# Shaping a minibinder for dynein axonemal light chain 1

The starting design is a 65-residue minibinder that lies along the edge of a β-sheet in its target, dynein axonemal light chain 1.

Target sequence: MHHTFPICVSPYRKLSLSSNCIDKITNLNGMKALKILSLGRNLIKNLTGLDAVADTLEQLWISYNNIEKLKGIAVLKKLKVLYISNNNIKDWGEFQKLAELPALENLLFVGNPLEEKHSTEGDWRDKALARLSKLKKLDGVPVVSQEGEDEG

Starting binder sequence: MSKPKFKSATISLYPADDIEMDEDNVLLRLIMRDRSSEKGMEILLKKAAKALEKGFNVKINLEPE

Co-folded model of the target and the binder:
């Protein structure tokens, strides 16, 4: 007897390591097909170690850490959602590295020094979207097309 | 992982369709005690990888010292 029932693949494949006082991303080799990684509320300062899951990762939730530099972010070729609010990113040079993410659609960035400065000056959203023109959502608010395309 | 100081760790397994990791939906908890080391963390994440391969969503909690 041969059983060939198709098995629906789980849509999520989520690992949560949130709220664990982690300060380095290691030991993720072997996480085949990981789609969602939650590292929120830890002590992480940089993104070293994410190459291990770069082939599959679609969402990274890493808010409330101590991240200052985005070196290494561009390896996440499939990343669609980045929650990186309440970190320590201070300048547009680091922010610009997010433009190297070909699939990024949804960014949560509020609570970084860069955002706080430019929100005080009234130009945060305009300057962020000028640099990341492919975003569909920024800080929980959908993006309206900036170029007045035919549909709107 | 840097060697975070913890006295125990919990691996919690959730249904494949439970992205929210609702505590009422936990299928299994495994507790590992007495080790906050690079090796202990490696073992935890290897167990998590096997559970993910089987289709569970996985949450790891480190109990602080």
């Amino acid at each position: 007897m041969h059983h060939t029932f198709p098995i629906c693949v789980s849509p999520y494949r989520k690992l949560s390591l949130s709220s664990n006082c982690i300060d380095k991303i290691t030991n993720l080799n072997g996480m085949k097909a990981l789609k969602i990684l939650s590292l929120g509320r830890n002590l992480i300062k940089n993104l070293t170690g994410l190459d291990a899951v770069a082939d599959t990762l679609e969402q990274l939730w890493i808010s409330y850490n101590n991240i200052e530099k985005l070196k290494g972010i561009a390896v996440l070729k499939k990343l669609k959602v980045l929650y990186i609010s309440n970190n320590n990113i201070k300048d547009w040079g680091e922010f610009q590295k997010l433009a190297e993410l070909p699939a990024l659609e949804n960014l949560l960035f509020v609570g970084n020094p860069l955002e706080e400065k430019h929100s005080t000056e009234g130009d945060w959203r305009d300057k962020a979207l000028a640099r990341l023109s492919k975003l569909k959502k920024l800080d929980g608010v959908p993006v309206v097309s900036q170029e007045g395309e035919d549909e709107g | 992982m840097s060697k975070p100081k913890f006295k125990s760790a919990t691996i919690s397994l959730y249904p494949a369709d439970d992205i929210e990791m609702d505590e009422d939906n936990v299928l299994l908890r495994l507790i590992m005690r007495d080790r906050s080391s690079e090796k202990g963390m490696e073992i935890l994440l290897k167990k998590a990888a096997k559970a993910l391969e089987k289709g569970f969503n996985v949450k790891i909690n480190l109990e602080p010292e």

The binder's third strand pairs with the target's Lys14 and Ser16 through backbone hydrogen bonds. Its first helix covers the target's Leu17, Met31 and Leu34, while a loop reaches the target's Tyr12. Nothing here is measured in a lab: the structures and the effect of every mutation are computed predictions. Each trial mutates the current lead, the best binder so far, and is compared with it.

## The loops and the pairing strand

Q: What does Asp17Ile do in the binder's loop?

A: It comes out far behind in the prediction. Asp17 only grazes the target's Tyr12, and the variant has no reliable placement. So faint a contact cannot explain the loss, though aspartate may help shape the loop.

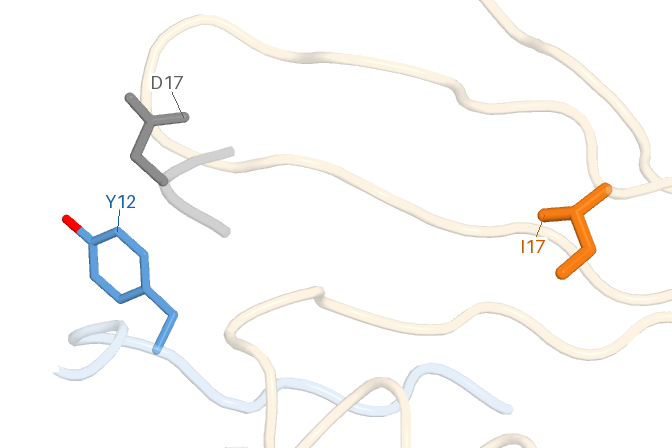
Asp17Ile overlaid on the earlier pose near the target's Tyr12, with the old side chain gray, the new one orange and target residues blue. Each close-up shows one of several predicted models, with close polar atoms joined by dashes; the text follows the consensus of the predictions, so the two can differ.

Q: How does Asn61Arg fare in the third strand?

A: Predicted binding is essentially unchanged, and the mutation is not kept. Both side chains merely brush the target around Asn20. Contacts appear elsewhere, including backbone pairing between the binder's Ala16 and the target's Tyr12, without a net benefit.

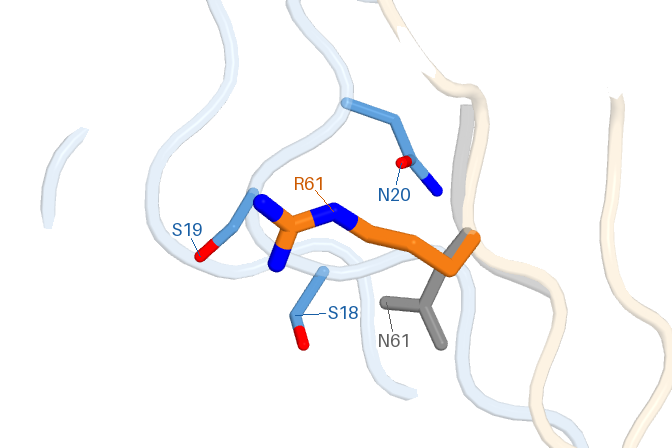
Asn61Arg with the target's Ser18, Ser19 and Asn20.

Q: What happens with Asp17Ser?

A: It ranks lower. Serine stays at the fringe of the target's Tyr12, which gains contacts with the binder's Asp18 and Asn57. However, the binder's Ile19 loses its hold on the target's Tyr12, Lys14 and Ile36. Both replacements at position 17 fit the idea that aspartate organizes this loop.

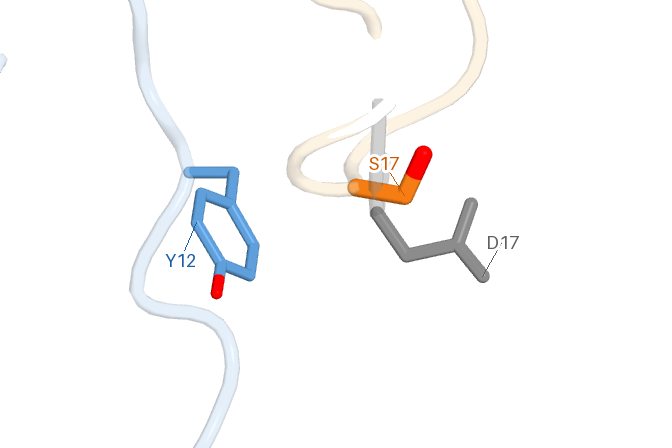
Asp17Ser beside the target's Tyr12.

Q: What follows from Glu53Asp/Ile60Lys, in the helix and strand?

A: Predicted binding is sharply reduced, with no dependable pose. Glu53 hardly meets the target's Arg13, whereas Ile60 pairs with the target's Ser16 and rests on its Leu17. Placing a charge against that leucine is a plausible cause, but the two mutations are not tested separately.

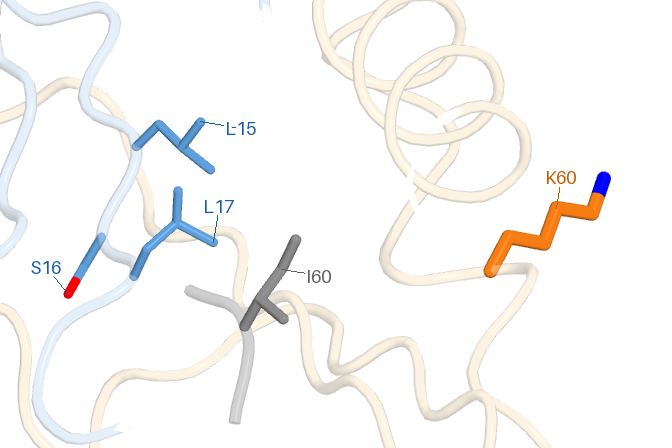
Ile60Lys overlaid on the earlier pose, with the target's Leu15, Ser16 and Leu17.

Q: What about Leu62Pro, farther along the strand?

A: Predicted affinity is lower. Proline still leans on the target's Asn20 but loses leucine's backbone hydrogen bond to it, perhaps because proline has no amide hydrogen to donate. The binder's Asn57 also loses its bond to the target's Arg13.

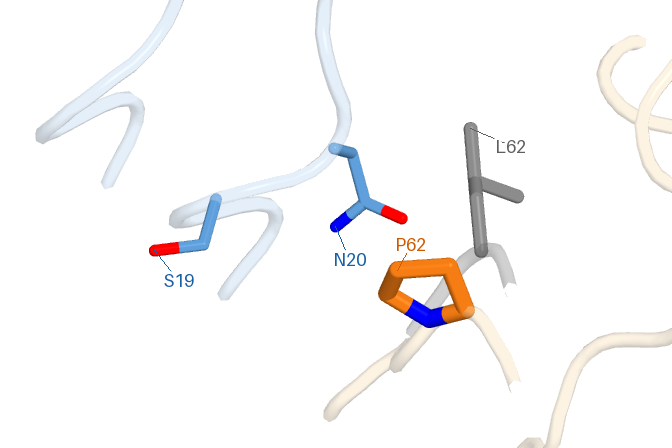
Leu62Pro with the target's Ser19 and Asn20.

Q: How does Gly55Ala affect the turn between helix and strand?

A: The design ranks far lower and cannot be placed with confidence. Gly55 makes only glancing contact with the target's Ser10 and Arg13. The turn may need backbone angles that favor glycine, or may lack room for a methyl group.

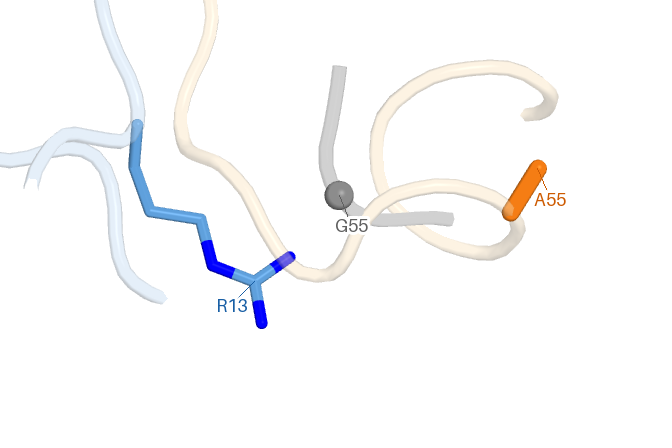
Gly55Ala overlaid on the earlier pose beside the target's Arg13.

Q: What is the effect of Lys59Gly in mid-strand?

A: It is expected to reduce affinity. Lysine lies against the target's Ser16, which glycine scarcely reaches. Glycine may also loosen the strand, and new packing between the binder's Ile60 and the target's Leu15 does not compensate.

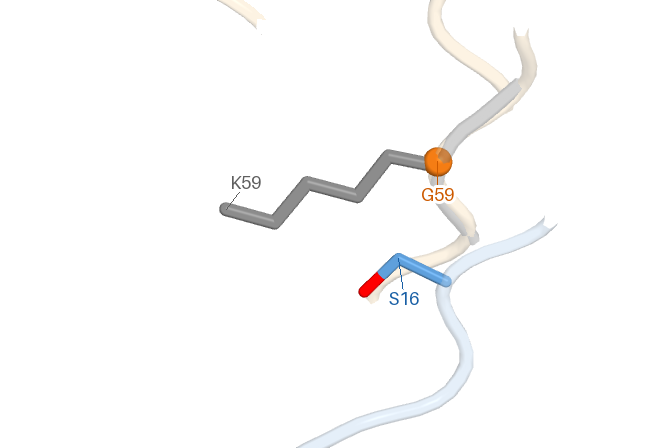
Lys59Gly beside the target's Ser16.

Q: How does the loop pair Ser2Lys/Ile19Glu compare?

A: It falls behind in the prediction. Lys2 loses serine's hydrogen bond to the target's Asp23. Glu19 keeps the contacts with the target's Tyr12, Lys14 and Ile36, but brings a charge to a largely nonpolar patch. Either mutation could be responsible.

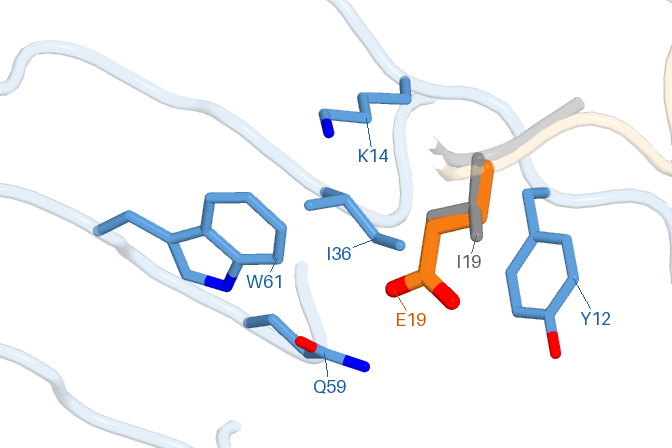
Ile19Glu among the target's Tyr12, Lys14, Ile36, Gln59 and Trp61.

## The helix face and the strand beside it

Q: What does Leu52Phe/Glu53Tyr do in the helix?

A: Predicted affinity is much lower. Phe52 retains leucine's contacts with the target's Arg13, Met31 and Leu34 and adds its Lys14 and Leu15, while Tyr53 stays peripheral. Meanwhile, the binder's Ala49 leaves the target's Met31, and the binder's Asn57 loses its bond to the target's Arg13. The added bulk may shift the helix, though neither mutation is isolated.

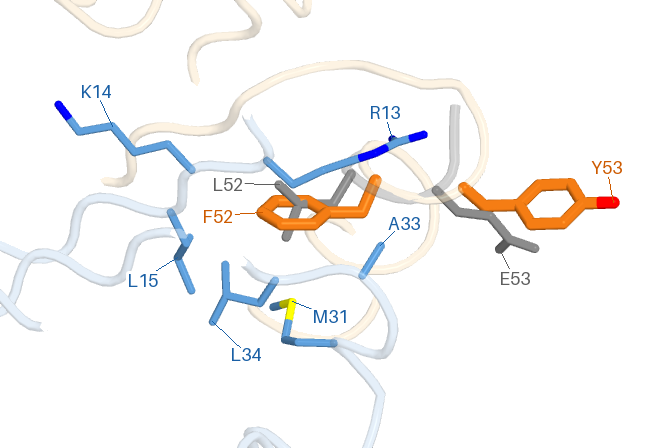
Leu52Phe/Glu53Tyr with the target's Arg13, Lys14, Leu15, Met31, Ala33 and Leu34.

Q: And Glu42Asn, earlier in the helix?

A: It ranks about level with the current lead and is not carried forward. Either residue only skims the target's Asn27, so the charge here seems to matter little.

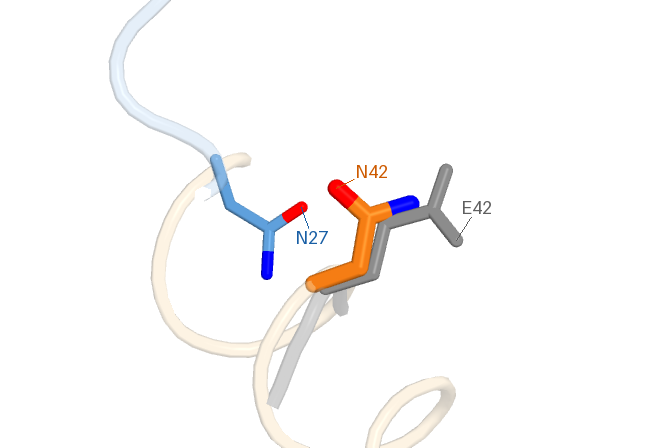
Glu42Asn near the target's Asn27.

Q: What comes of Val58Gln in the strand?

A: It is expected to reduce affinity greatly, and no trustworthy pose emerges. Val58 pairs with the backbone of the target's Lys14 and Ser16 and sits against its Leu15. A longer, polar glutamine probably fits this hydrophobic spot poorly.

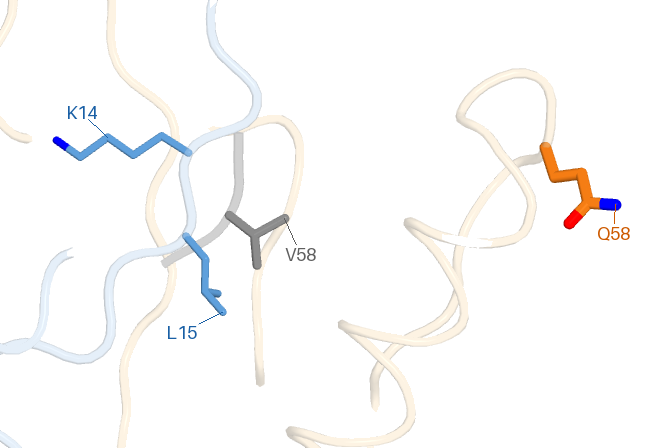
Val58Gln overlaid on the earlier pose, with the target's Lys14 and Leu15.

Q: Where does Leu45Tyr/Leu62Ile land?

A: It ranks lower. In the helix, Tyr45 keeps leucine's contacts with the target's Leu17, Asn27 and Met31 and also reaches its Leu28. In the strand, Ile62 holds the target's Asn20 as before. These contacts do not explain the decline.

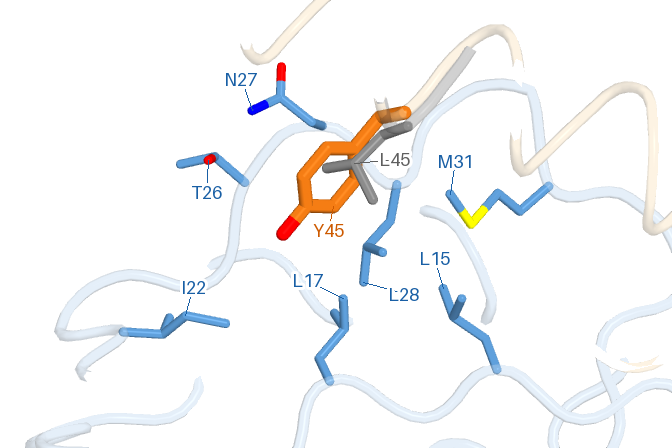
Leu45Tyr amid target residues including Leu17, Asn27, Leu28 and Met31.

Q: How does Leu45Ile/Lys59Glu fare?

A: Predicted binding is reduced. Both positions keep their target partners, although the binder's Asn57 loses its bond to the target's Arg13. The cost could lie in the different branching at 45, the reversed charge at 59, or both.

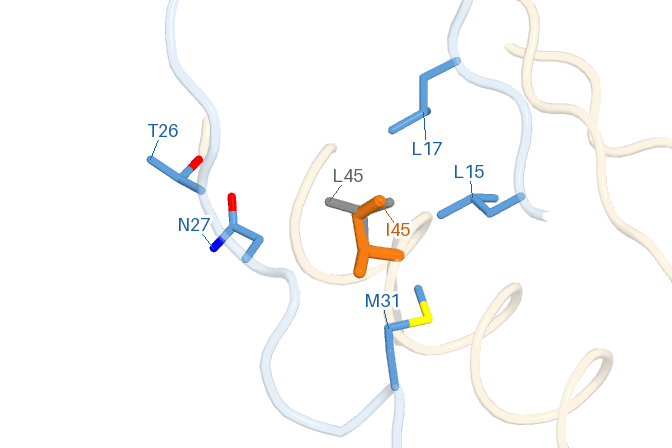
Leu45Ile with the target's Leu15, Leu17, Thr26, Asn27 and Met31.

Q: What does Leu52Ile do?

A: It comes out ahead in the prediction and becomes the current lead. Isoleucine keeps the backbone hydrogen bond to the target's Arg13 and the packing against Arg13 and Leu34, while trading the target's Met31 for Leu15. The binder's Ala16 also gains contact with the target's Pro11 and backbone pairing with its Tyr12. Branching nearer the backbone may seat the helix better without adding bulk.

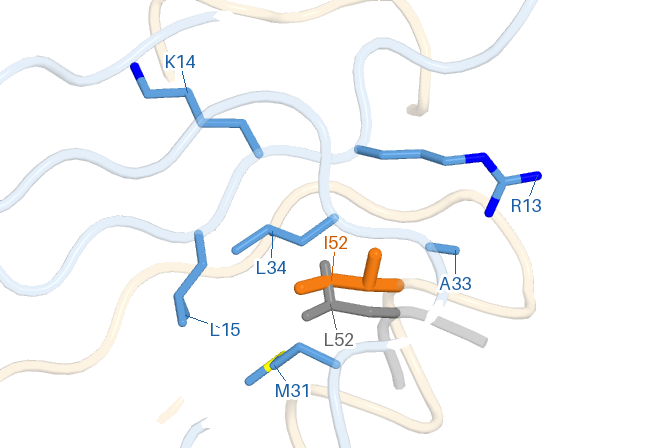
Leu52Ile with the target's Arg13, Lys14, Leu15, Met31, Ala33 and Leu34.

Q: What happens with Met1Ala/Ile52Tyr?

A: The variant ranks far lower, and its placement is uncertain. Met1 has no stable target contact in the current lead, whereas Ile52 nestles against the target's Arg13, Leu15 and Leu34. Position 52 may be too tight for an aromatic ring, though both aromatic trials include a second mutation.

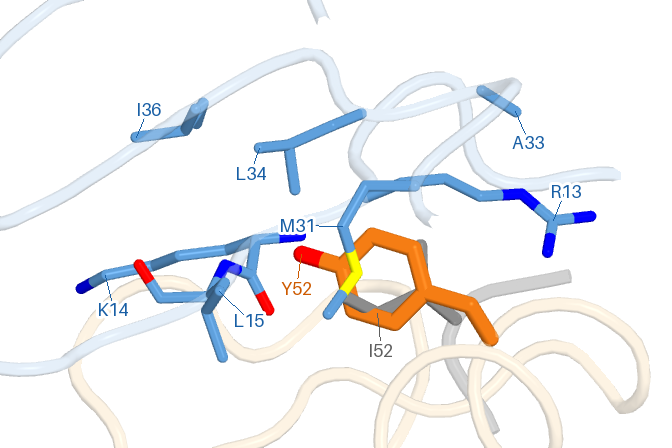
Ile52Tyr among target residues including Arg13, Leu15, Met31 and Leu34.

## The loop facing the target's Tyr12 and Lys14

Q: What is the effect of Lys3Ser/Ile19Leu?

A: Predicted binding is improved, and both mutations join Ile52 in the current lead. Position 3 has no lasting target contact before or after. Leu19 keeps isoleucine's packing against the target's Tyr12 and Trp61 and its backbone bond to the target's Lys14, but lets go of the target's Ile36. Leucine may suit the aromatic surface better, yet the contacts show no clear gain and neither mutation is tested alone.

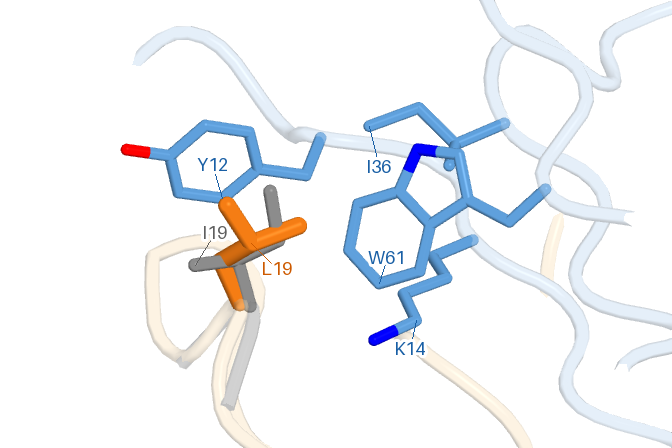
Ile19Leu with the target's Tyr12, Lys14, Ile36 and Trp61.

Q: How does Leu19Trp compare?

A: Predicted affinity is far lower. Tryptophan meets the same target residues, Tyr12, Lys14 and Trp61, so the contacts offer no explanation. Its large ring system may strain the loop.

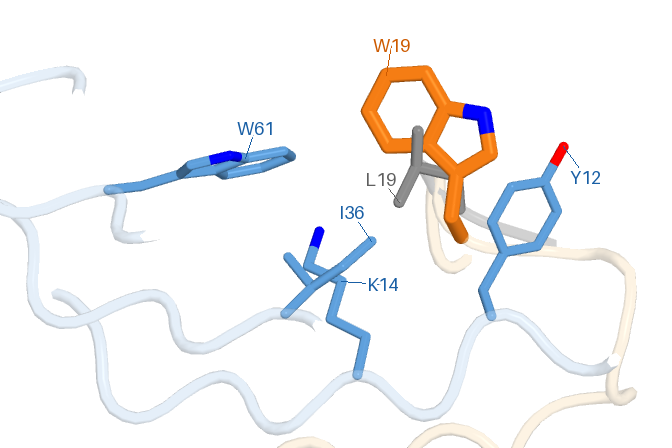
Leu19Trp with the target's Tyr12, Lys14, Ile36 and Trp61.

Q: What about Met21Leu in the same loop?

A: Predicted binding is about the same, and the current lead stands. Methionine touches the target's Lys14 and Ser16, while leucine reaches only Lys14, suggesting that its Ser16 contact is dispensable.

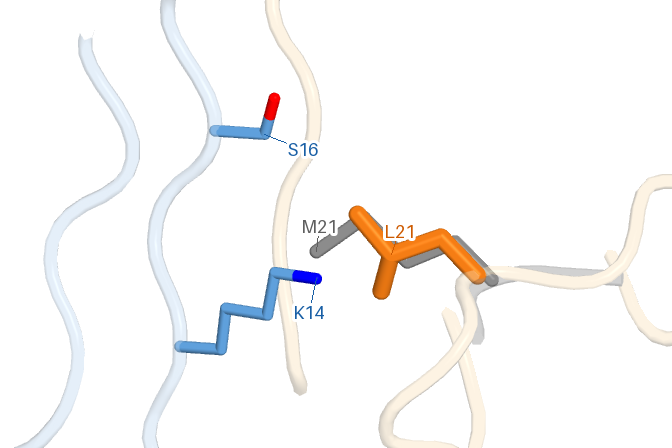
Met21Leu beside the target's Lys14 and Ser16.

## The whole interface

The best design overall carries Lys3Ser/Ile19Leu/Leu52Ile. It ranks far higher than the start, and its interface is predicted with confidence.

Final binder sequence: MSSPKFKSATISLYPADDLEMDEDNVLLRLIMRDRSSEKGMEILLKKAAKAIEKGFNVKINLEPE

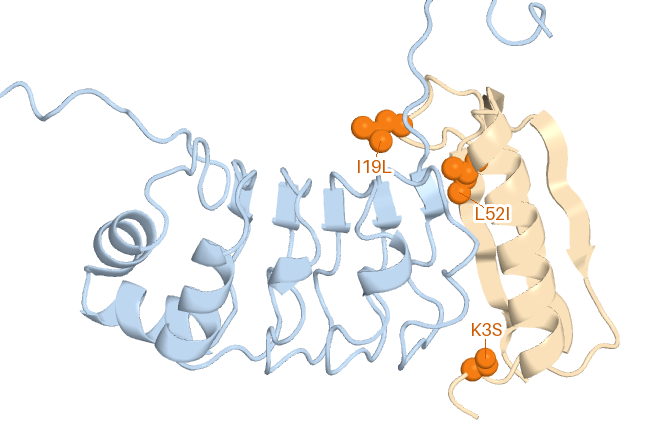
The final complex, with the target pale blue, the binder pale orange and the side chains of Lys3Ser/Ile19Leu/Leu52Ile as orange spheres.

The predictions favor a binder strand that pairs with the target's Lys14 and Ser16. On it, nonpolar Val58 and Ile60 cover the target's Leu15 and Leu17, Asn57 bonds to the target's backbone, and the backbone of Leu62 bonds to the target's Asn20.

Beside that strand, they favor medium-sized aliphatic side chains. The binder's Leu45 sits on the target's Leu17 and Met31, its Ile52 on the target's Leu15 and Leu34, and its Leu19 on the target's Tyr12 and Trp61. The binder's Asp17 and Gly55 are worth keeping despite their faint contacts, while its positions 21, 42 and 61 tolerate the replacements tried.

The predictions argue against glutamine at binder position 58, glycine at 59, proline at 62 and tryptophan at 19. Less certainly, because the mutations come in pairs, they also disfavor charge at 19 or 60 and aromatic rings at 45 or 52. On this target, a side chain's shape appears to count for more than how many residues it touches.